Single-residue replacements in a minibinder against a SnoaL-like domain-containing protein

Target, a SnoaL-like domain-containing protein: MTVSPPQAPYVCAELYAQIQQFYSRQMNLLDGSAADPVAWSQTFTEDAVLGSNFQETPDTGRAAILKSMRDALAHISAQGTGDFRHWLAMIDVQPQPDGTLRTRYYGLAMATPEGGSLKIRGHVLCRDELVRRAGRWLVRRRHLEADGVPA

Starting binder: GLKRFIRKIYRKRKRFVKRYFKAGKEVTEEDIDNFLEEAKKDIKEWNKTSSEPINKKEEKEYLKEFRDTIKLLIDLLPAFGQ

In silico complex, binder last:
Amino acid sequence: MTVSPPQAPYVCAELYAQIQQFYSRQMNLLDGSAADPVAWSQTFTEDAVLGSNFQETPDTGRAAILKSMRDALAHISAQGTGDFRHWLAMIDVQPQPDGTLRTRYYGLAMATPEGGSLKIRGHVLCRDELVRRAGRWLVRRRHLEADGVPA
Amino acid sequence: GLKRFIRKIYRKRKRFVKRYFKAGKEVTEEDIDNFLEEAKKDIKEWNKTSSEPINKKEEKEYLKEFRDTIKLLIDLLPAFGQ
């Protein structure tokens, strides 16, 4: 018995929990002393594209994505910024007819320098395409959109 | 046209910050000032031949925007592995 047209379906709880855990593990590979940029790059497909509105050109392919992450970690280490903590929230998951997922979420990157105050170093709207390979979720495409960057 | 000229400076700005980022170097206020002096030279050259010259008020506004966005990029690139 329905009182009104059904709402757009939510994904099942198990899938949503898997996606939450995927993103948590992915960010753990970036943050702090446990950072592992090789393992982080392996959460992307070999042909993945990682783009943003704050780069001139996207990183195409796992090798380019790995190099950019290594450069970021080296920069953070050299600057004495403190360990970054990435917080992802408001994760929306939309299954596609071909079995892929499109996700939309917000990302915060925060750090506290030794003896200093918490700083928010970045806030982005993220859109991913996730594919399933050999029982695991991988990112095939990610786009990051930061406010305040001119078009 | 003018839009394409300004977009060229925006790309120079992204490359400038990316170069320091890749080298693990801090971008200082002096480095930003030097970039902005080069942007002023680009505007001066543009104004010599353009049908859409940039006046002094517009130049000041563009330079402020260039500086503010450089500071934003300094935070964004390392934060998200870009």

All structures and binding outcomes reported here were predicted by computation, with no experimental affinity data behind them.

(1) Judged against the starting binder, Tyr10 to Arg conferred improved predicted binding. Both side chains lay against target Pro150 from the binder's first helix, while binder Thr69 shifted from target Pro150 to Val149. Arginine's positive charge may have suited the nearby end of the target chain, although no salt bridge appeared. This candidate became the parent sequence, the base for further replacements.

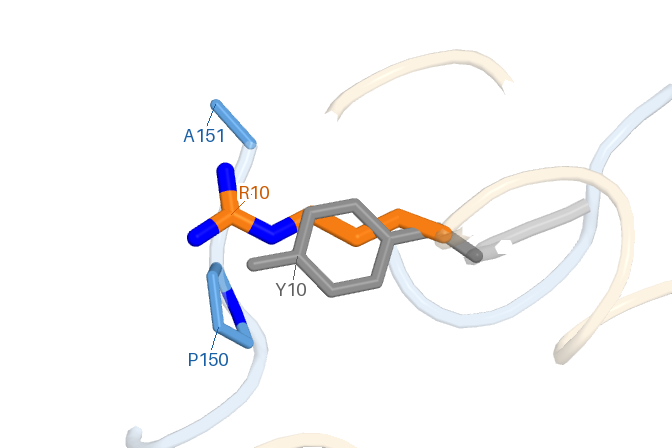
Binder Tyr10 to Arg beside target Pro150 and Ala151, with the old side chain in gray, the new one in orange and target residues in blue. Dashes in these pictures mark polar contacts in a single prediction; the description keeps to bonds found in a majority of the models.

(2) The Leu76 to Val variant's predicted affinity decreased. In the binder's third helix, leucine had touched both Phe54 and Ala146 of the target, whereas the shorter valine reached only Phe54. Binder Phe80 also lost target Phe54. New contacts from binder Pro78 to target Ala72 and from Phe80 to target Gly107 apparently did not compensate for an underfilled nonpolar site. Leu76 was retained.

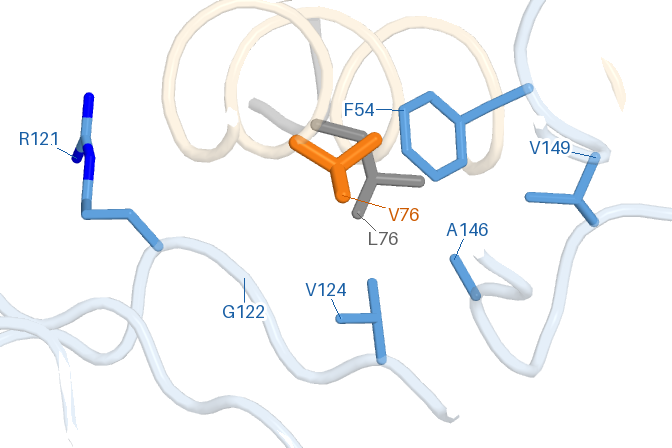
Binder Leu76 to Val among target Phe54, Val124, Ala146 and Val149.

(3) The affinity predicted for Glu65 to Asp trailed that of the parent sequence. Glutamate, in the third helix, had rested against target Pro150, which aspartate only grazed. Since the charge was unchanged, the likely cause was the loss of one methylene group and the reach it provided. Glu65 stayed.

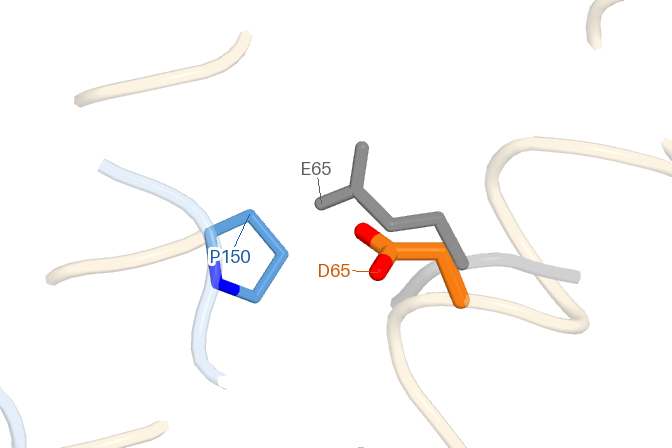
Binder Glu65 to Asp next to target Pro150.

(4) Compared with the parent sequence, Glu65 to Tyr conferred greatly diminished predicted binding. Tyrosine kept the contact with target Pro150, and binder Arg10 gained a hydrogen bond to the backbone of target Ala151. However, binder Arg15 no longer lay against target Glu56, and binder Thr69 lost target Val149. The bulky ring may have disturbed the seating of both helices, and the candidate was dropped.

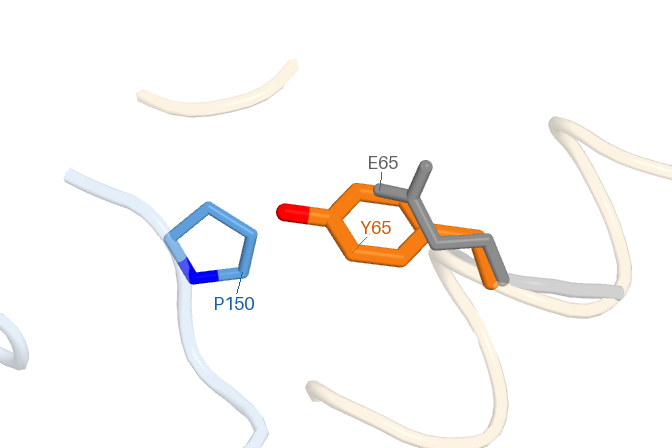
Binder Glu65 to Tyr next to target Pro150.

(5) The Arg10 to Phe variant's computed affinity decreased. Phenylalanine still met target Pro150, but binder Lys14, Glu65 and Thr69 lost their respective contacts with target Gln55, Pro150 and Val149. Together with the original tyrosine, this suggested that an uncharged ring served the position less well than arginine, which was kept.

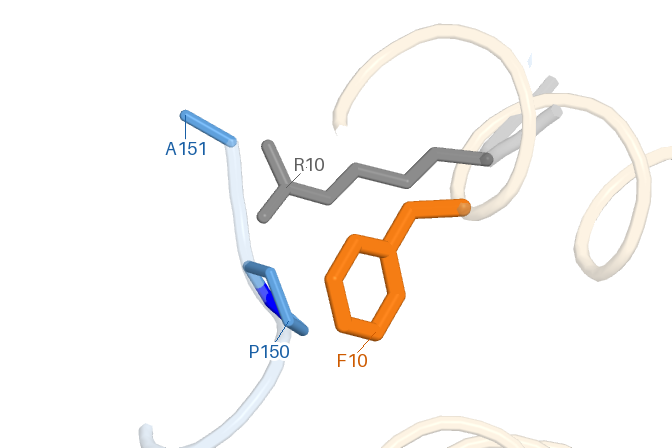
Binder Arg10 to Phe near target Pro150 and Ala151.

(6) The affinity predicted for Lys22 to Gln roughly equaled that of the parent sequence. Lysine, in the first helix, had only brushed target Asp71, and glutamine was similarly marginal to target Lys67 and Asp71. Elsewhere, binder Lys18 gained a hydrogen bond to target Ser68, and binder Lys14 and Leu73 reached target Glu56 and Val149, respectively, without net benefit. Neither side chain at position 22 seemed to contribute much, and Lys22 remained.

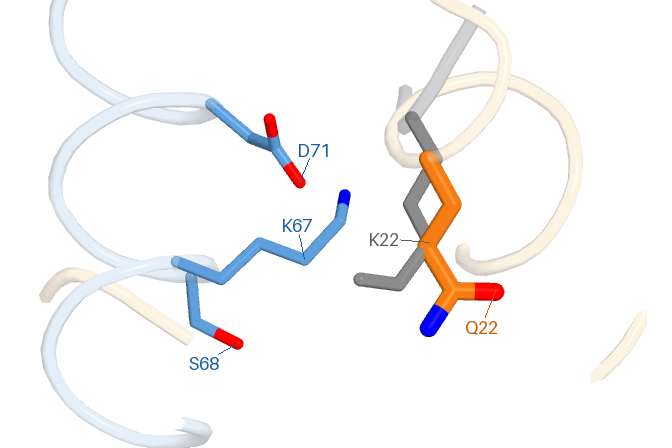
Binder Lys22 to Gln facing target Lys67, Ser68 and Asp71.

(7) Relative to the parent sequence, Leu76 to Lys conferred sharply diminished predicted binding. The complex could not be modelled in a reliable arrangement, so no contacts could be assigned to the lysine. Leucine had occupied a nonpolar site against target Phe54 and Ala146, where shielding a charged group from water would probably be costly. Leu76 was again retained.

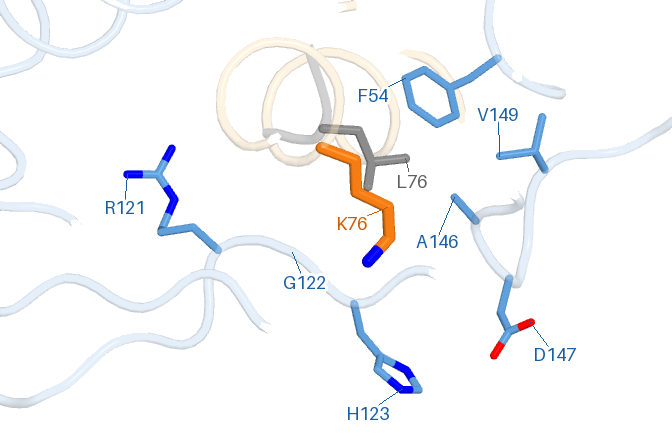
Binder Leu76 to Lys with target Phe54, Arg121, Ala146 and Val149.

(8) The Arg10 to His variant's modelled affinity decreased. Histidine preserved the contact with target Pro150, and binder Thr69 gained one with the same proline, so the contacts did not account for the decline. Histidine is shorter than arginine and mostly neutral at physiological pH, which was consistent with a role for charge. Arg10 stayed in place.

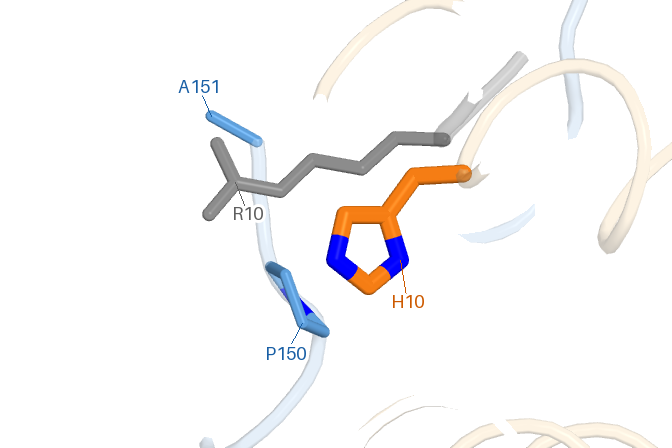
Binder Arg10 to His near target Pro150 and Ala151.

(9) The affinity predicted for Thr69 to Asp fell far below that of the parent sequence. Threonine, in the third helix, had lain against target Val149, while aspartate met Pro150 instead. Binder Leu72 lost target Gly148, and binder Phe21 lost target Asp71 and Ala72, although binder Pro78 gained Ala72. A carboxylate was probably a poor partner for this nonpolar stretch of target loop, and aspartate also tends to weaken helices. Thr69 was kept.

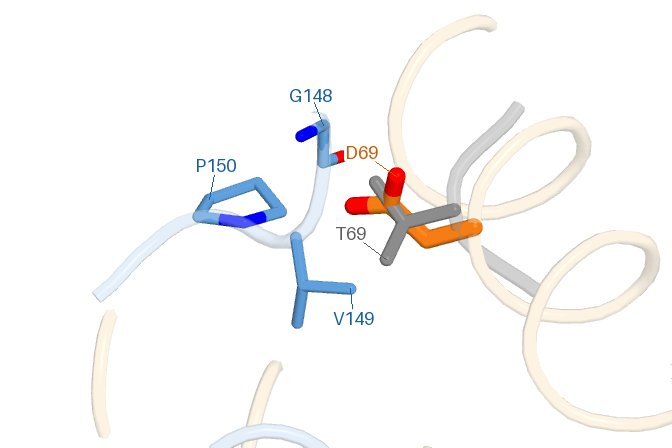
Binder Thr69 to Asp alongside target Gly148, Val149 and Pro150.

(10) Judged against the parent sequence, Gln82 to Val conferred improved predicted binding. At the binder's C-terminus, valine maintained glutamine's contacts with target Leu50, Phe54 and Gln55 but gave up the hydrogen bond to Gln55. Binder Lys18 gained a hydrogen bond to target Ser68, and binder Lys14 and Pro78 reached target Glu56 and Ala72, respectively. A compact nonpolar group beside the leucine and phenylalanine was apparently worth more than the lost bond. Val82 joined Arg10 in the parent sequence.

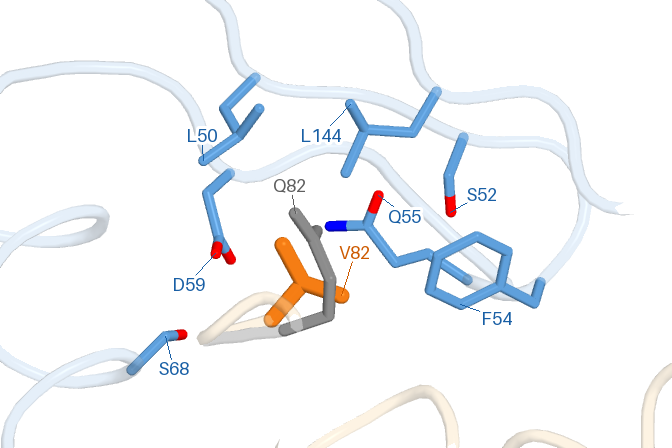
Binder Gln82 to Val among target Leu50, Phe54, Gln55 and Leu144.

(11) The Arg10 to Pro variant's predicted affinity decreased steeply. Arginine had rested on target Pro150, but the new residue made no persistent contact with the target. Proline lacks both the charge and the backbone amide hydrogen needed within a helix, so it may also have distorted the first helix. The replacement was discarded.

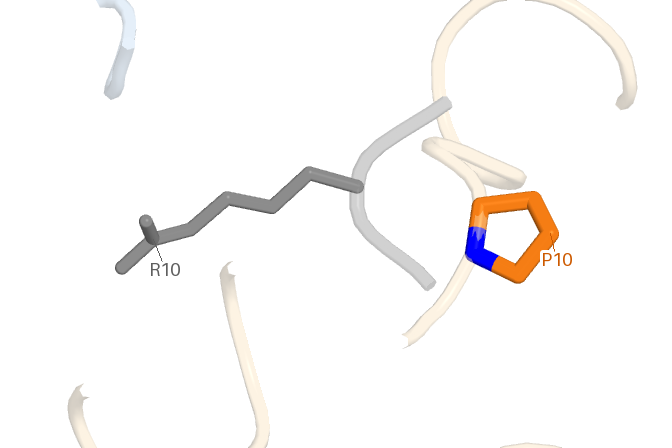
Binder Arg10 to Pro, with the old binder superimposed on the new pose and no target residue near enough to draw.

(12) The affinity computed for Arg10 to Met trailed that of the parent sequence by a wide margin. Methionine only skimmed target Pro150 and Ala151, in place of arginine's firmer contact with Pro150. Because methionine is also long and flexible, those properties alone seemed insufficient, which pointed to arginine's charged guanidinium group as the useful feature. Arg10 was retained.

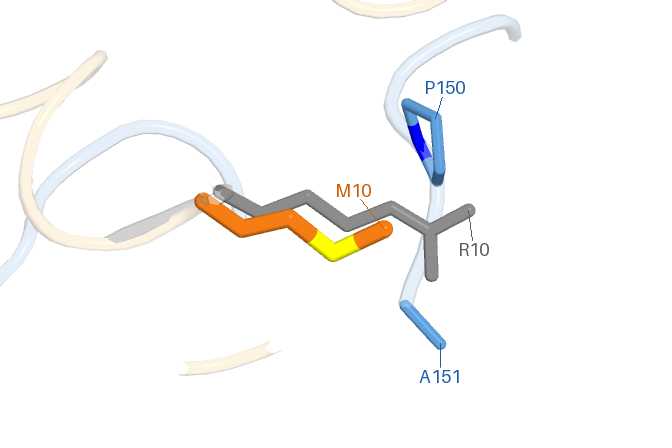
Binder Arg10 to Met near target Pro150 and Ala151.

(13) Compared with the parent sequence, Lys18 to Leu conferred diminished predicted binding. Lysine had reached from the first helix to form a hydrogen bond with target Ser68. Leucine could not make that bond and had only a glancing contact with target Glu56. This polar part of the target appeared to favor a long side chain with a charged tip, and Lys18 remained.

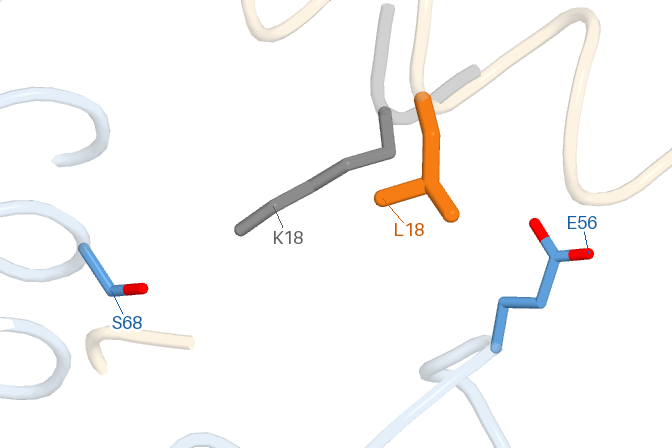
Binder Lys18 to Leu near target Glu56 and Ser68.

(14) The Phe80 to Ile variant's modelled affinity decreased. From the end of the third helix, phenylalanine had filled a pocket lined by target Phe54, His86, Ala109, Gly122, Val124 and Leu144, of which isoleucine touched only Phe54. Binder Lys14, Lys18 and Pro78 also lost target Glu56, Ser68 and Ala72, respectively. Binder Lys22 gained a salt bridge to target Asp71 but came close to the like-charged target Lys67. The pocket seemed to need the larger aromatic side chain, and Phe80 was kept.

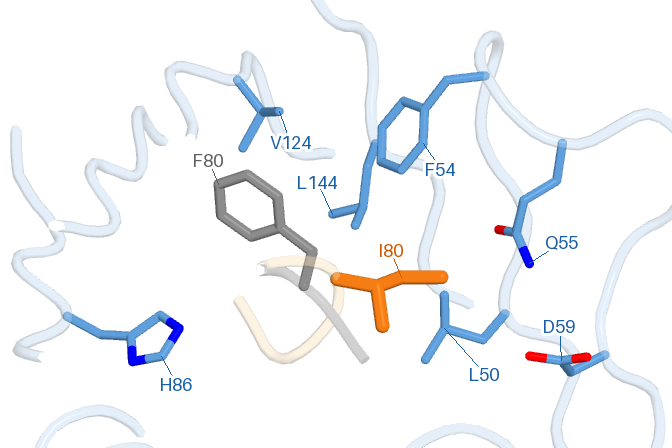
Binder Phe80 to Ile among target Phe54, His86, Val124 and Leu144.

(15) The affinity predicted for Ala79 to Phe was lower than that of the parent sequence. At this third-helix position, phenylalanine kept alanine's contacts with target Phe84 and Arg121 and its backbone hydrogen bond to His86, and added Ile76 and Ala109. However, binder Lys14, Lys18 and Val82 lost target Glu56, Ser68 and Leu50, respectively. The ring may have made room for itself by displacing the binder elsewhere. Ala79 stayed.

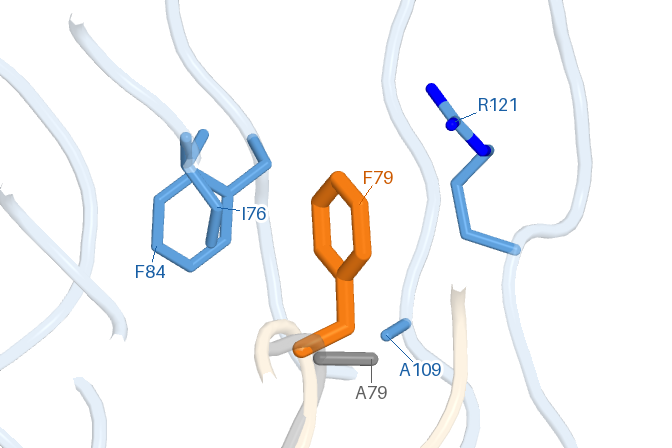
Binder Ala79 to Phe among target Ile76, Phe84, Ala109 and Arg121.

(16) Relative to the parent sequence, Lys22 to His conferred improved predicted binding. Where lysine had only brushed target Asp71, histidine formed a hydrogen bond to it and settled against target Ser68. Binder Lys18 exchanged its hydrogen bond to Ser68 for a salt bridge with target Asp59, while binder Phe80 lost target Phe54. Removing the charge with glutamine had not helped, so the gain probably came from the fit and hydrogen bonding of the ring. His22 was carried forward.

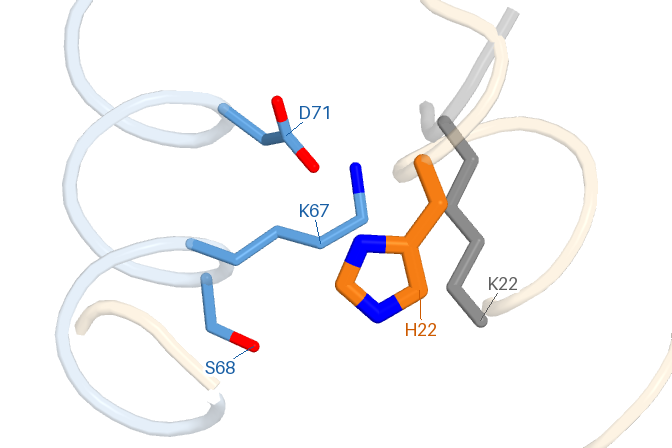
Binder Lys22 to His facing target Lys67, Ser68 and Asp71.

(17) The Arg13 to Ile variant's predicted affinity increased. Arginine, in the first helix, had been at the fringe of target Pro150, and isoleucine had no lasting contact with the target. Binder His22 gained a contact with target Lys67, and binder Leu73 one with target Val149. Isoleucine's own contacts did not explain the improvement, which may have arisen indirectly through the positioning of the helices. Ile13 was adopted.

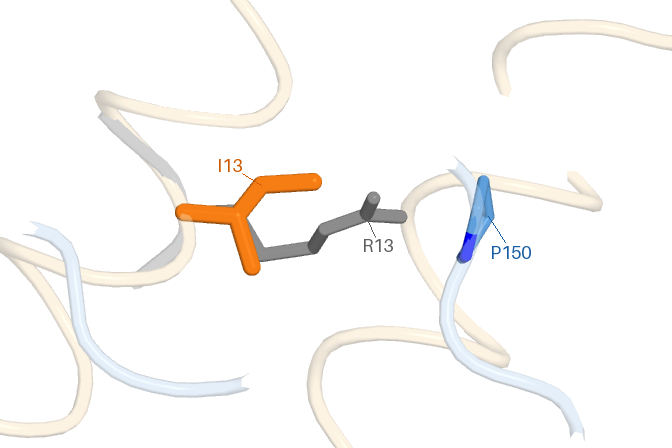
Binder Arg13 to Ile near target Pro150.

Candidate 17 was the best design overall, combining Tyr10 to Arg, Arg13 to Ile, Lys22 to His and Gln82 to Val. Its predicted binding was far stronger than that of the starting binder, and its interface was modelled with confidence.

Final binder: GLKRFIRKIRRKIKRFVKRYFHAGKEVTEEDIDNFLEEAKKDIKEWNKTSSEPINKKEEKEYLKEFRDTIKLLIDLLPAFGV

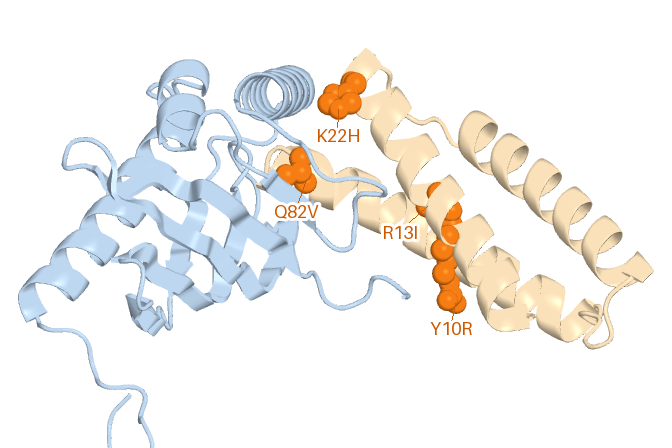
The final complex, with the target in pale blue, the binder in pale orange and the side chains that differ from the start as orange spheres.

The predictions favored a closely fitted nonpolar anchor at the binder's C-terminal end. This comprised an aromatic Phe80 in the pocket around target His86, Val124 and Leu144, a full-length Leu76 against target Phe54 and Ala146, and a compact Val82 beside target Leu50 and Phe54. Binder position 79 was better left small, with its backbone bonded to target His86. Along the target's terminal loop, from Gly148 to Pro150, the preferred binder residues were a positively charged Arg10, a glutamate long enough to reach from position 65, and an uncharged Thr69.

The first helix supplied most of the polar contacts. The predictions favored Lys18 near target Asp59 and Ser68, and His22 bonded to target Asp71, with isoleucine preferred to arginine at the peripheral position 13. The salt bridges from binder Arg15 to target Glu56 and binder Asp75 to target Arg121 were present in the final model, as was the hydrogen bond from binder Lys14 to the backbone of target Asn53, but these positions were not varied.

The predictions disfavored charge at binder positions 69 and 76, smaller side chains at 65, 76 and 80, bulky rings at 65 and 79, leucine at 18, and every alternative to arginine tried at 10. Added local contacts did not by themselves signal better predicted binding, particularly when contacts elsewhere were lost.